The target is a tail fiber assembly protein from Enterobacterales: ELNPTKLPKRCLANGEWVFDGKKVSQRAYSAEEMMARAEARKNELLAIAGKAVAPLQDAVDLDMATKEEKALLVDWKKYRVTLNRLDMSVPDIDWPMAPAA

The starting binder is a nanobody: QVQLVESGGGLVQPGGSLRLSCAASGFTFSDYYMNWYRQVPGQGLEWVTSIFTNGMTFYADSVKGRFTVSRDNPKSTVSLQMNSLKPEDTGVYYCMAESAFRPSPPHWGQGTQVTVSS

Modelled complex:
């Protein structure tokens, strides 16, 4: 029997949620639904990263990038690599932090 | 300070409709995925619906075709239109915000009661 006194801190990709370090699986309505949501999140983040990379890469390719633009390009590329390497098969996906704008 | 305030709950007969609203403040609303969860007394939370920053929506099978989630970024609100309500939809409905871009604990509202009963 589970008797949480706080609302959960996160929901895992399989529909379970985590409360004070413990998993709580109560009426998860389909692992498939929650995994579809997780996959859509990954795809949205990859698209945003691609849009951020494109103009920075153009600036670098044309030898027009500032030091700040070069550094930001590296950060967005690292973010995109991390996203593509995510293990989507685990319930607790380790979402990376997006670069600061 | 971060705040989510749900409203619009109440008592309704089976087959009826309600529209829930969640007013958000204290964070950049357009950077957050918004979610609705519900809790039946004595049971855990169950996910109902999500709406992403780009407007893409996801619904639990139990509510598809009956519930519609929407967001108004300029007003920092998310809404849940609930139609064809059933007794099993009874529960406390919570609004939840999670950052799209920065892993962090979610923000929860305090909940609004929905009761579907004759």
């Amino acid at each position: 029997e589970l008797n949480p006194t706080k609302l959960p801190k996160r929901c895992l990709a399989n529909g379970e949620w985590v409360f004070d370090g413990k998993k709580v699986s109560q009426r998860a309505y389909s692992a498939e639904e929650m995994m579809a949501r997780a996959e859509a999140r990954k795809n949205e983040l990859l698209a945003i990263a691609g849009k951020a990379v494109a103009p920075l890469q153009d600036a670098v390719d044309l030898d027009m990038a500032t030091k700040e633009e070069k550094a930001l390009l590296v950060d967005w590329k690292k973010y995109r690599v991390t996203l593509n390497r995510l293990d989507m098969s685990v319930p607790d996906i380790d979402w990376p932090m997006a670069p600061a704008a | 300070q971060v705040q989510l305030v749900e409203s619009g709950g109440g008592l309704v007969q089976p087959g009826g409709s309600l529209r829930l609203s969640c007013a958000a403040s204290g964070f950049t609303f357009s950077d957050y995925y918004m979610n609705w969860y519900r809790q039946v007394p004595g049971q855990g939370l169950e996910w109902v619906t999500s709406i992403f920053t780009n407007g893409m929506t996801f619904y639990a099978d139990s509510v598809k075709g009956r519930f519609t989630v929407s967001r108004d970024n300029p007003k920092s609100t998310v809404s849940l239109q609930m139609n064809s309500l059933k007794p099993e939809d009874t529960g406390v409905y919570y609004c939840m915000a999670e950052s799209a871009f920065r892993p962090s604990p979610p923000h929860w509202g305090q909940g609004t009661q929905v009761t579907v009963s004759s």

The site combines a helical face of the target, carrying Arg37, Ala40, Arg41, Glu44, Leu45 and Ile48, with loop residues including Leu7 to Lys9, Trp17 and Trp95 to Ala98. The nanobody's three variable loops, CDR1 to CDR3, meet the helix, while CDR3 and the framework reach the target's loops. Residues are numbered sequentially along each chain, not by an antibody scheme.

Every statement about binding comes from a prediction of the interface, so structures and outcomes alike are computed, not measured. Each step edits the current lead, initially the starting nanobody.

## Step 1: CDR1 and CDR2

Changing the binder's asparagine 35 to arginine, serine 50 to leucine, phenylalanine 52 to arginine and asparagine 54 to serine is expected to reduce affinity greatly. In the current lead, Asn35 and Ser50 hydrogen-bond to target Arg37, Phe52 lies against target Arg37, Ala40 and Arg41, and Asn54 touches target Glu44. The variant cannot be placed reliably. Repulsion between arginines is plausible, but no edit is isolated.

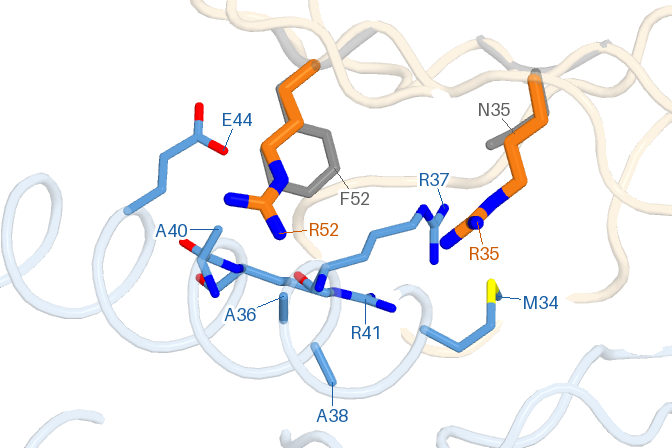
Phenylalanine 52 to arginine and asparagine 35 to arginine, overlaid on the earlier pose near target Arg37 and Arg41, with old side chains gray, new ones orange and target residues blue. Each close-up shows one of several predicted models, with close polar atoms joined by dashes; the text goes by what most predictions agree on, which may be fewer bonds.

## Step 2: CDR1 and CDR3

Tyrosine 33 to leucine, serine 99 to tyrosine, phenylalanine 101 to leucine and proline 105 to serine together bring a large predicted loss of affinity. Binder Tyr33 normally hydrogen-bonds to target Glu44, and binder Phe101 covers target Leu45 and Ile48. Leucine offers no hydroxyl and less surface, which may matter, though no dependable pose shows the cause.

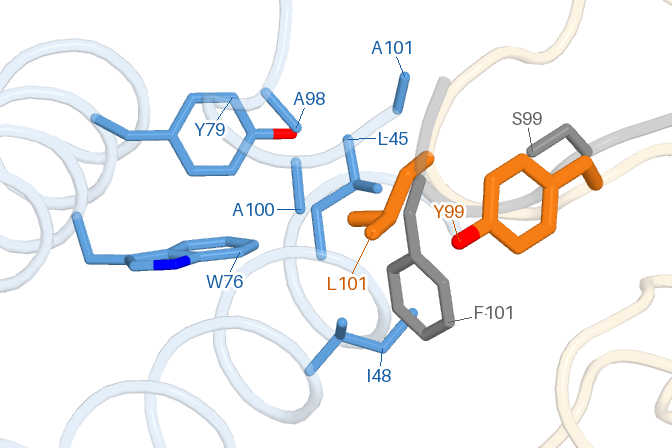
Phenylalanine 101 to leucine and serine 99 to tyrosine, with target Leu45, Ile48 and Tyr79.

## Step 3: Position 102

Arginine 102 to aspartate, alone, is expected to reduce affinity sharply. The arginine rests against target Met97, whereas the variant has no trustworthy placement. A short, negative side chain may be a poor substitute beside this nonpolar residue.

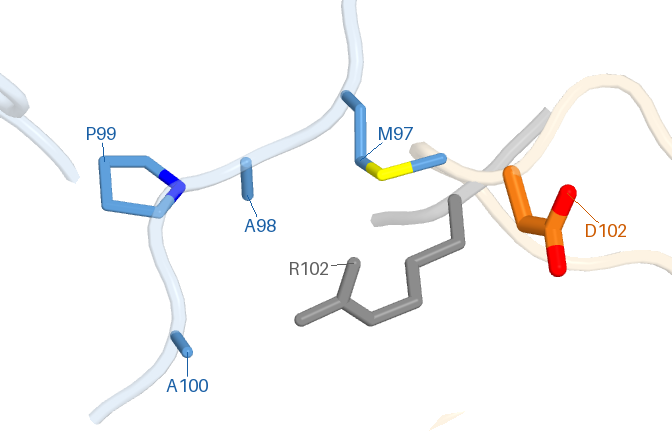
Arginine 102 to aspartate, overlaid on the earlier pose near target Met97 and Ala98.

## Step 4: Position 50

With serine 50 to tyrosine, predicted affinity falls steeply. The small serine sits against target Arg37 and hydrogen-bonds to it. Tyrosine keeps a hydroxyl but carries it on a bulky ring that probably does not fit, although its contacts cannot be assigned.

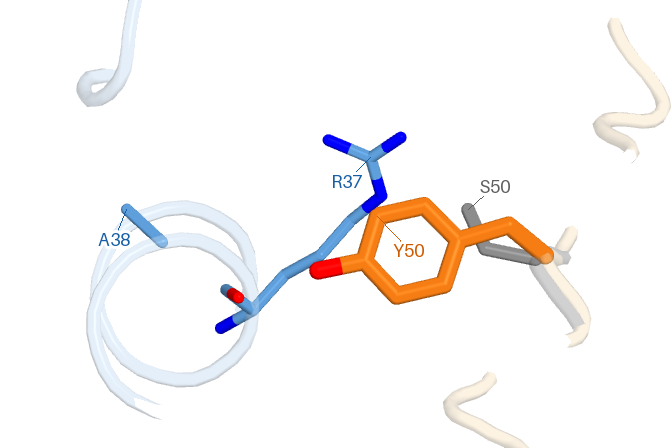
Serine 50 to tyrosine, overlaid on the earlier pose near target Arg37 and Ala38.

## Step 5: Position 58

Phenylalanine 58 to tryptophan is expected to reduce affinity. The phenyl ring lies on target Arg37 and Ala40. The larger indole may fit less well, but the variant's pose is too uncertain to tell. The starting nanobody remains the current lead.

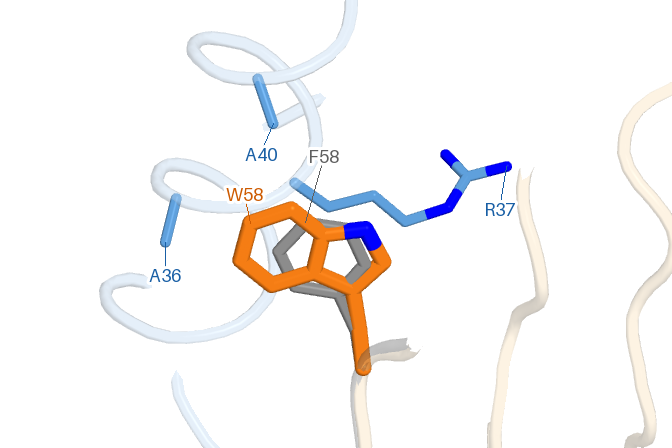
Phenylalanine 58 to tryptophan, overlaid on the earlier pose near target Ala36, Arg37 and Ala40.

## Step 6: Positions 53 and 54

Threonine 53 to isoleucine with asparagine 54 to leucine is expected to enhance affinity, and both edits enter the current lead. Previously, the threonine hydrogen-bonds to target Glu44 and the asparagine leans on it. Now both positions bond to that glutamate through their backbones, and the isoleucine reaches target Ile48.

Backbone amides suit a carboxylate, which may explain the gain. Other contacts also change: binder Tyr37 gains a hydrogen bond to target Trp17, while binder Tyr33 and Asn35 lose theirs to the helix.

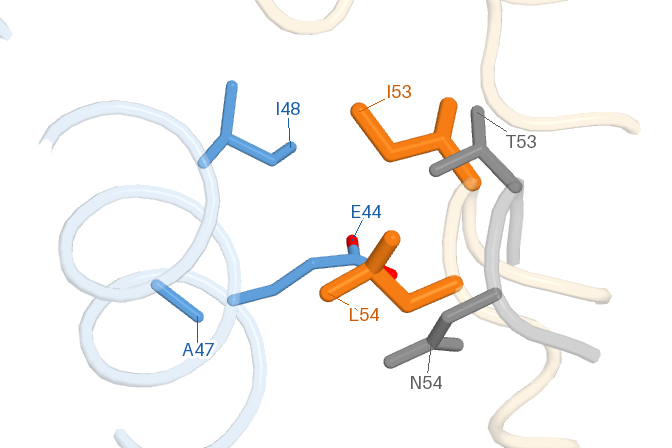
Threonine 53 to isoleucine and asparagine 54 to leucine, with target Glu44 and Ile48.

## Step 7: All three loops

Aspartate 31 to asparagine, tyrosine 33 to tryptophan, phenylalanine 52 to serine and alanine 100 to valine jointly enhance predicted affinity, and all are carried forward. Where Tyr33 touches target Arg41, Trp33 spans target Arg37, Ala40 and Arg41 and hydrogen-bonds to Glu44. Binder Ser52 trades the phenyl ring's packing for a hydrogen bond to the same glutamate.

Binder Val100 firms up alanine's faint contacts with target Arg41 and Leu45, while binder Asn31 only grazes target Ile48. Shrinking position 52 may make room for the tryptophan, but the credit belongs to the group.

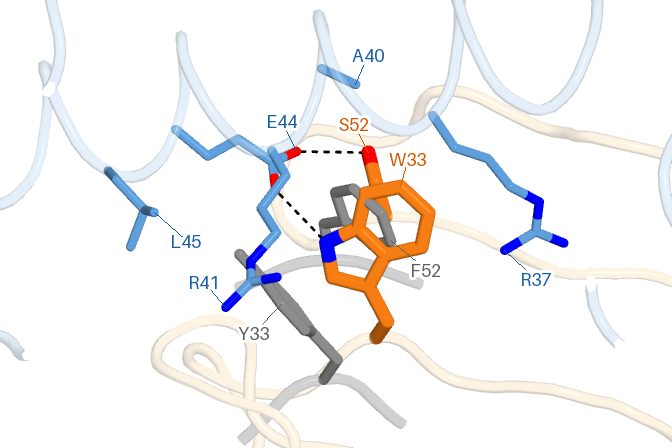
Tyrosine 33 to tryptophan and phenylalanine 52 to serine, with target Arg37, Ala40, Arg41 and Glu44.

## Step 8: Position 50

Serine 50 to phenylalanine is expected to reduce affinity greatly. The hydrogen bond to target Arg37 disappears, and the ring finds no lasting partner. The binder shifts, taking its Trp33 off target Arg37 and Ala40, which suggests there is too little room for a ring.

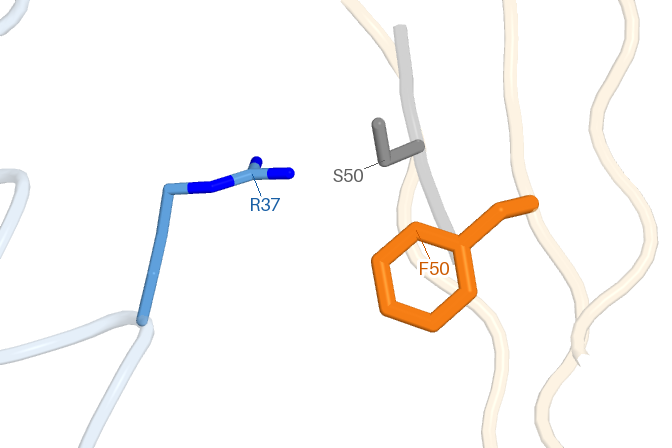
Serine 50 to phenylalanine, with target Arg37.

## Step 9: Positions 101 and 102

After phenylalanine 101 to isoleucine and arginine 102 to leucine, expected affinity is reduced. Binder Phe101 contacts target Leu45, Ile48 and Ala98, and its backbone bonds to target Arg41; isoleucine retains only Ile48. Position 102 loses contacts that are already faint, so the missing ring is the likelier, though unproven, cause.

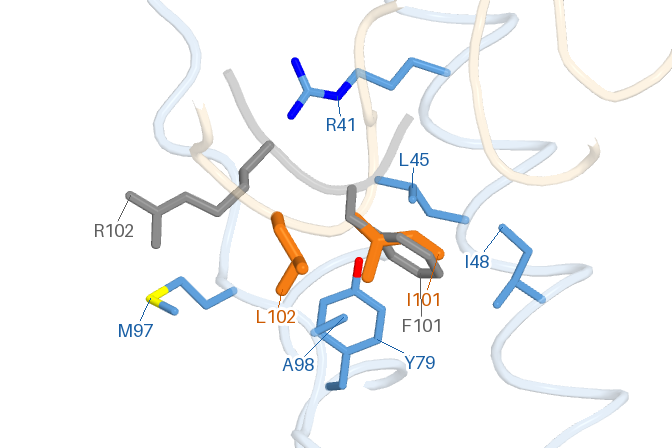
Phenylalanine 101 to isoleucine and arginine 102 to leucine, with target Leu45, Ile48 and Met97.

## Step 10: Position 106

Proline 106 to valine is expected to enhance affinity and joins the current lead. Both residues touch target Lys9 and Trp17, so the local contacts do not explain the gain. Removing proline's backbone constraint may let CDR3 settle differently: binder Arg102 now meets target Trp95, and binder Ser104 hydrogen-bonds to target Arg41.

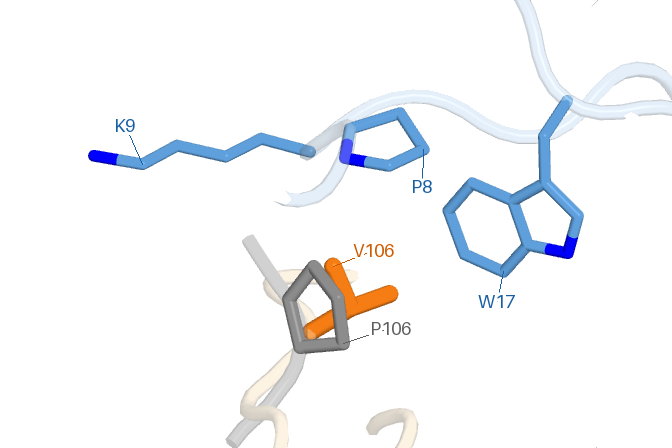
Proline 106 to valine, with target Pro8, Lys9 and Trp17.

## Step 11: Positions 54 and 105

Leucine 54 to glycine with proline 105 to aspartate leaves predicted affinity about the same, and neither is kept. Glycine preserves the backbone bond to target Glu44, and position 105 has no stable contact either way. The contacts gained in step 10 vanish, so they may not be essential.

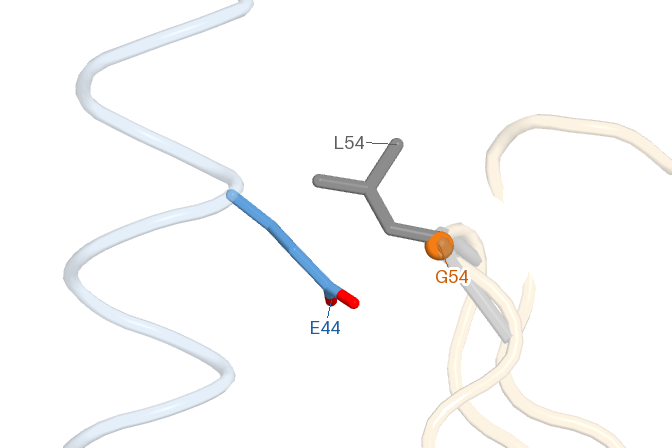
Leucine 54 to glycine, with target Glu44.

## Step 12: Position 50

For serine 50 to arginine, the expectation is much reduced affinity. A hydrogen-bond partner of target Arg37 becomes a neighbouring positive charge. The binder moves, and although its new arginine forms a salt bridge with target Glu16, this does not compensate. Size is the simplest explanation covering every replacement here, perhaps compounded by repulsion in this case.

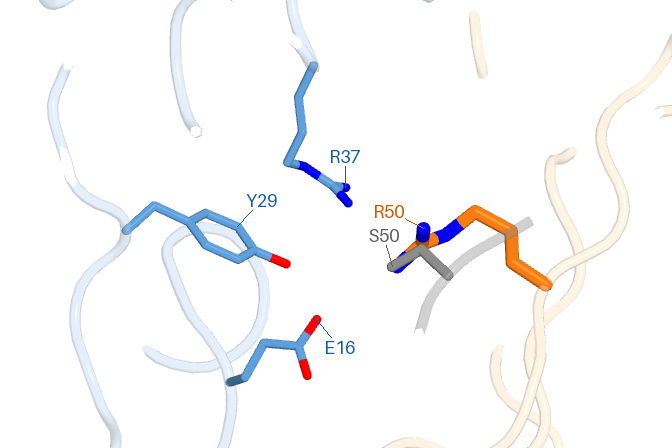
Serine 50 to arginine, with target Glu16, Tyr29 and Arg37.

## Step 13: Positions 58 and 103

Phenylalanine 58 to glutamate plus proline 103 to tryptophan is expected to reduce affinity severely. The glutamate forms a salt bridge with target Arg37 but gives up the ring's contact with target Ala36. Position 103 goes from brushing target Met97 to pressing on target Arg41. Either edit could be responsible, and a new charge pair evidently guarantees no gain.

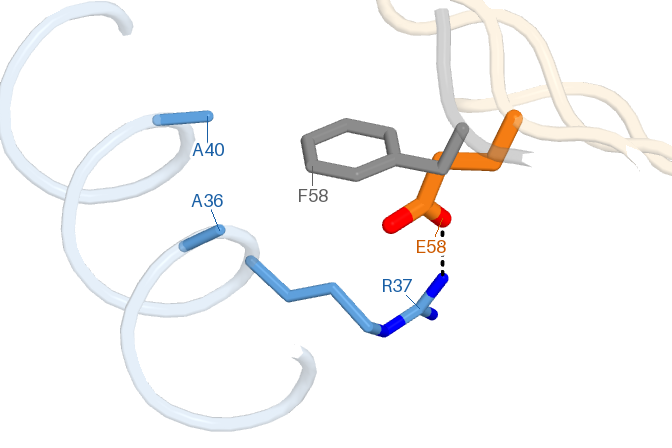
Phenylalanine 58 to glutamate, with target Ala36, Arg37 and Ala40.

## Step 14: Positions 52 and 59

Combining serine 52 to histidine with tyrosine 59 to tryptophan greatly reduces predicted affinity. Histidine still hydrogen-bonds to target Glu44, and neither residue at 59 holds a target contact. However, the binder is displaced, and its Trp33 and Ser50 both lose target Arg37. Position 52 accepts a ring in the starting design but may lack room once Trp33 is present.

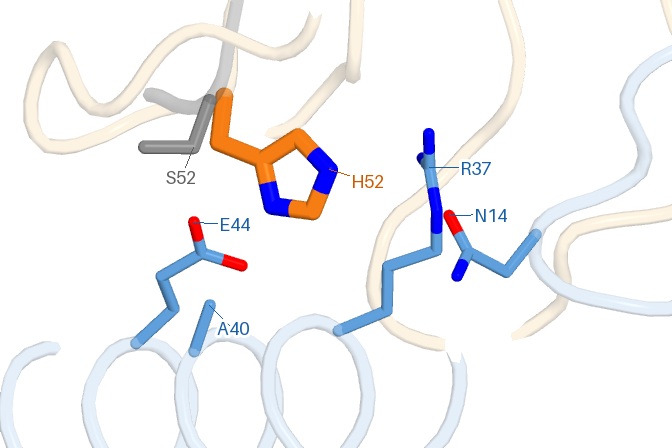
Serine 52 to histidine, with target Arg37, Ala40 and Glu44.

## Step 15: Position 54

Returning leucine 54 to asparagine is expected to leave affinity essentially unchanged, so the current lead keeps leucine. Both residues touch target Glu44 and bond to it through the backbone. As with glycine, the side chain's identity seems to matter little.

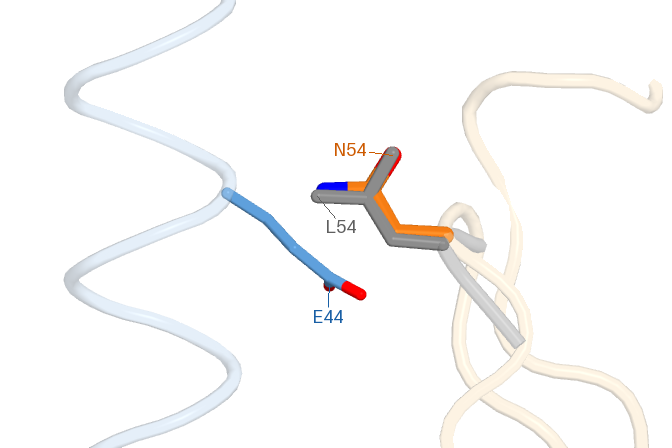
Leucine 54 to asparagine, with target Glu44.

## Step 16: CDR1 and CDR2

Asparagine 31 to aspartate, isoleucine 53 to threonine, leucine 54 to asparagine and methionine 56 to valine are together expected to reduce affinity. The backbone bonds from positions 53 and 54 to target Glu44 give way to a threonine hydrogen bond. Position 56 loses target Ala40, and position 31 its faint touch on target Ile48. Since the edit at 54 is neutral alone, the others probably contribute to the loss.

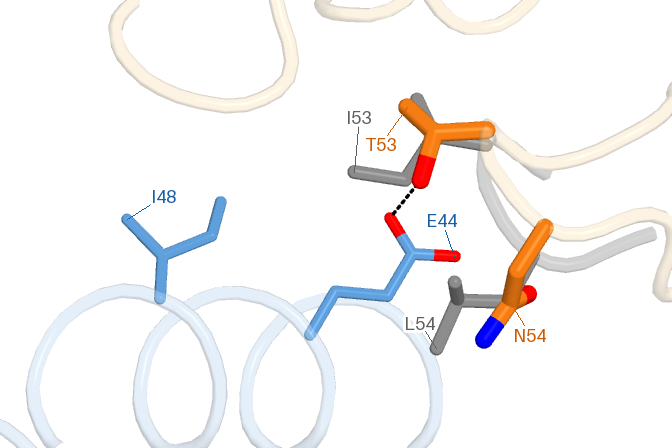
Isoleucine 53 to threonine and leucine 54 to asparagine, with target Glu44 and Ile48.

## What the target wants

The best design combines steps 6, 7 and 10: QVQLVESGGGLVQPGGSLRLSCAASGFTFSNYWMNWYRQVPGQGLEWVTSISILGMTFYADSVKGRFTVSRDNPKSTVSLQMNSLKPEDTGVYYCMAESVFRPSPVHWGQGTQVTVSS

Its predicted affinity is far above that of the start, and its interface is modelled with moderate confidence.

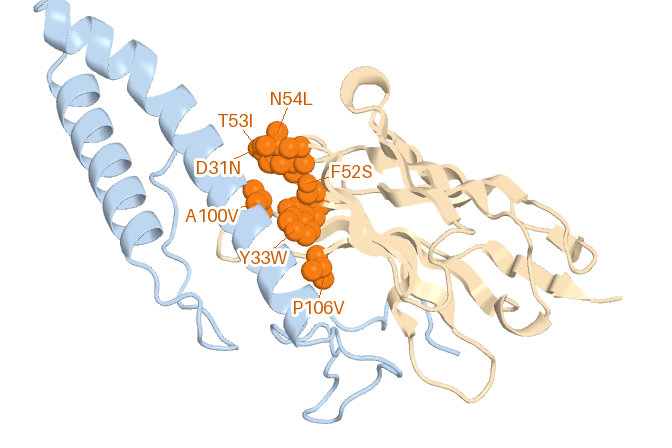
The final complex, with the target pale blue, the binder pale orange and side chains that differ from the start as orange spheres.

The predictions favor aromatic side chains along the target helix: binder Trp33 over Arg37, Ala40 and Arg41, binder Phe58 over Ala36 and Arg37, and binder Phe101 over Leu45 and Ile48. They pair these with small polar residues, Ser50 for target Arg37 and Ser52 for target Glu44. That glutamate also takes backbone bonds from binder Ile53 and the tolerant position 54.

Against the target's loops, the favored binder keeps Arg102 beside target Met97 and has valine rather than proline at 106. Its framework residues Tyr37, Leu45 and Trp108, never edited, gather around target Trp17.

The predictions argue most clearly against bulk at binder position 50, and also against aspartate at 102 and tryptophan at 58. Less directly, they discourage enlarging position 52 alongside Trp33 or removing the rings at 58 and 101.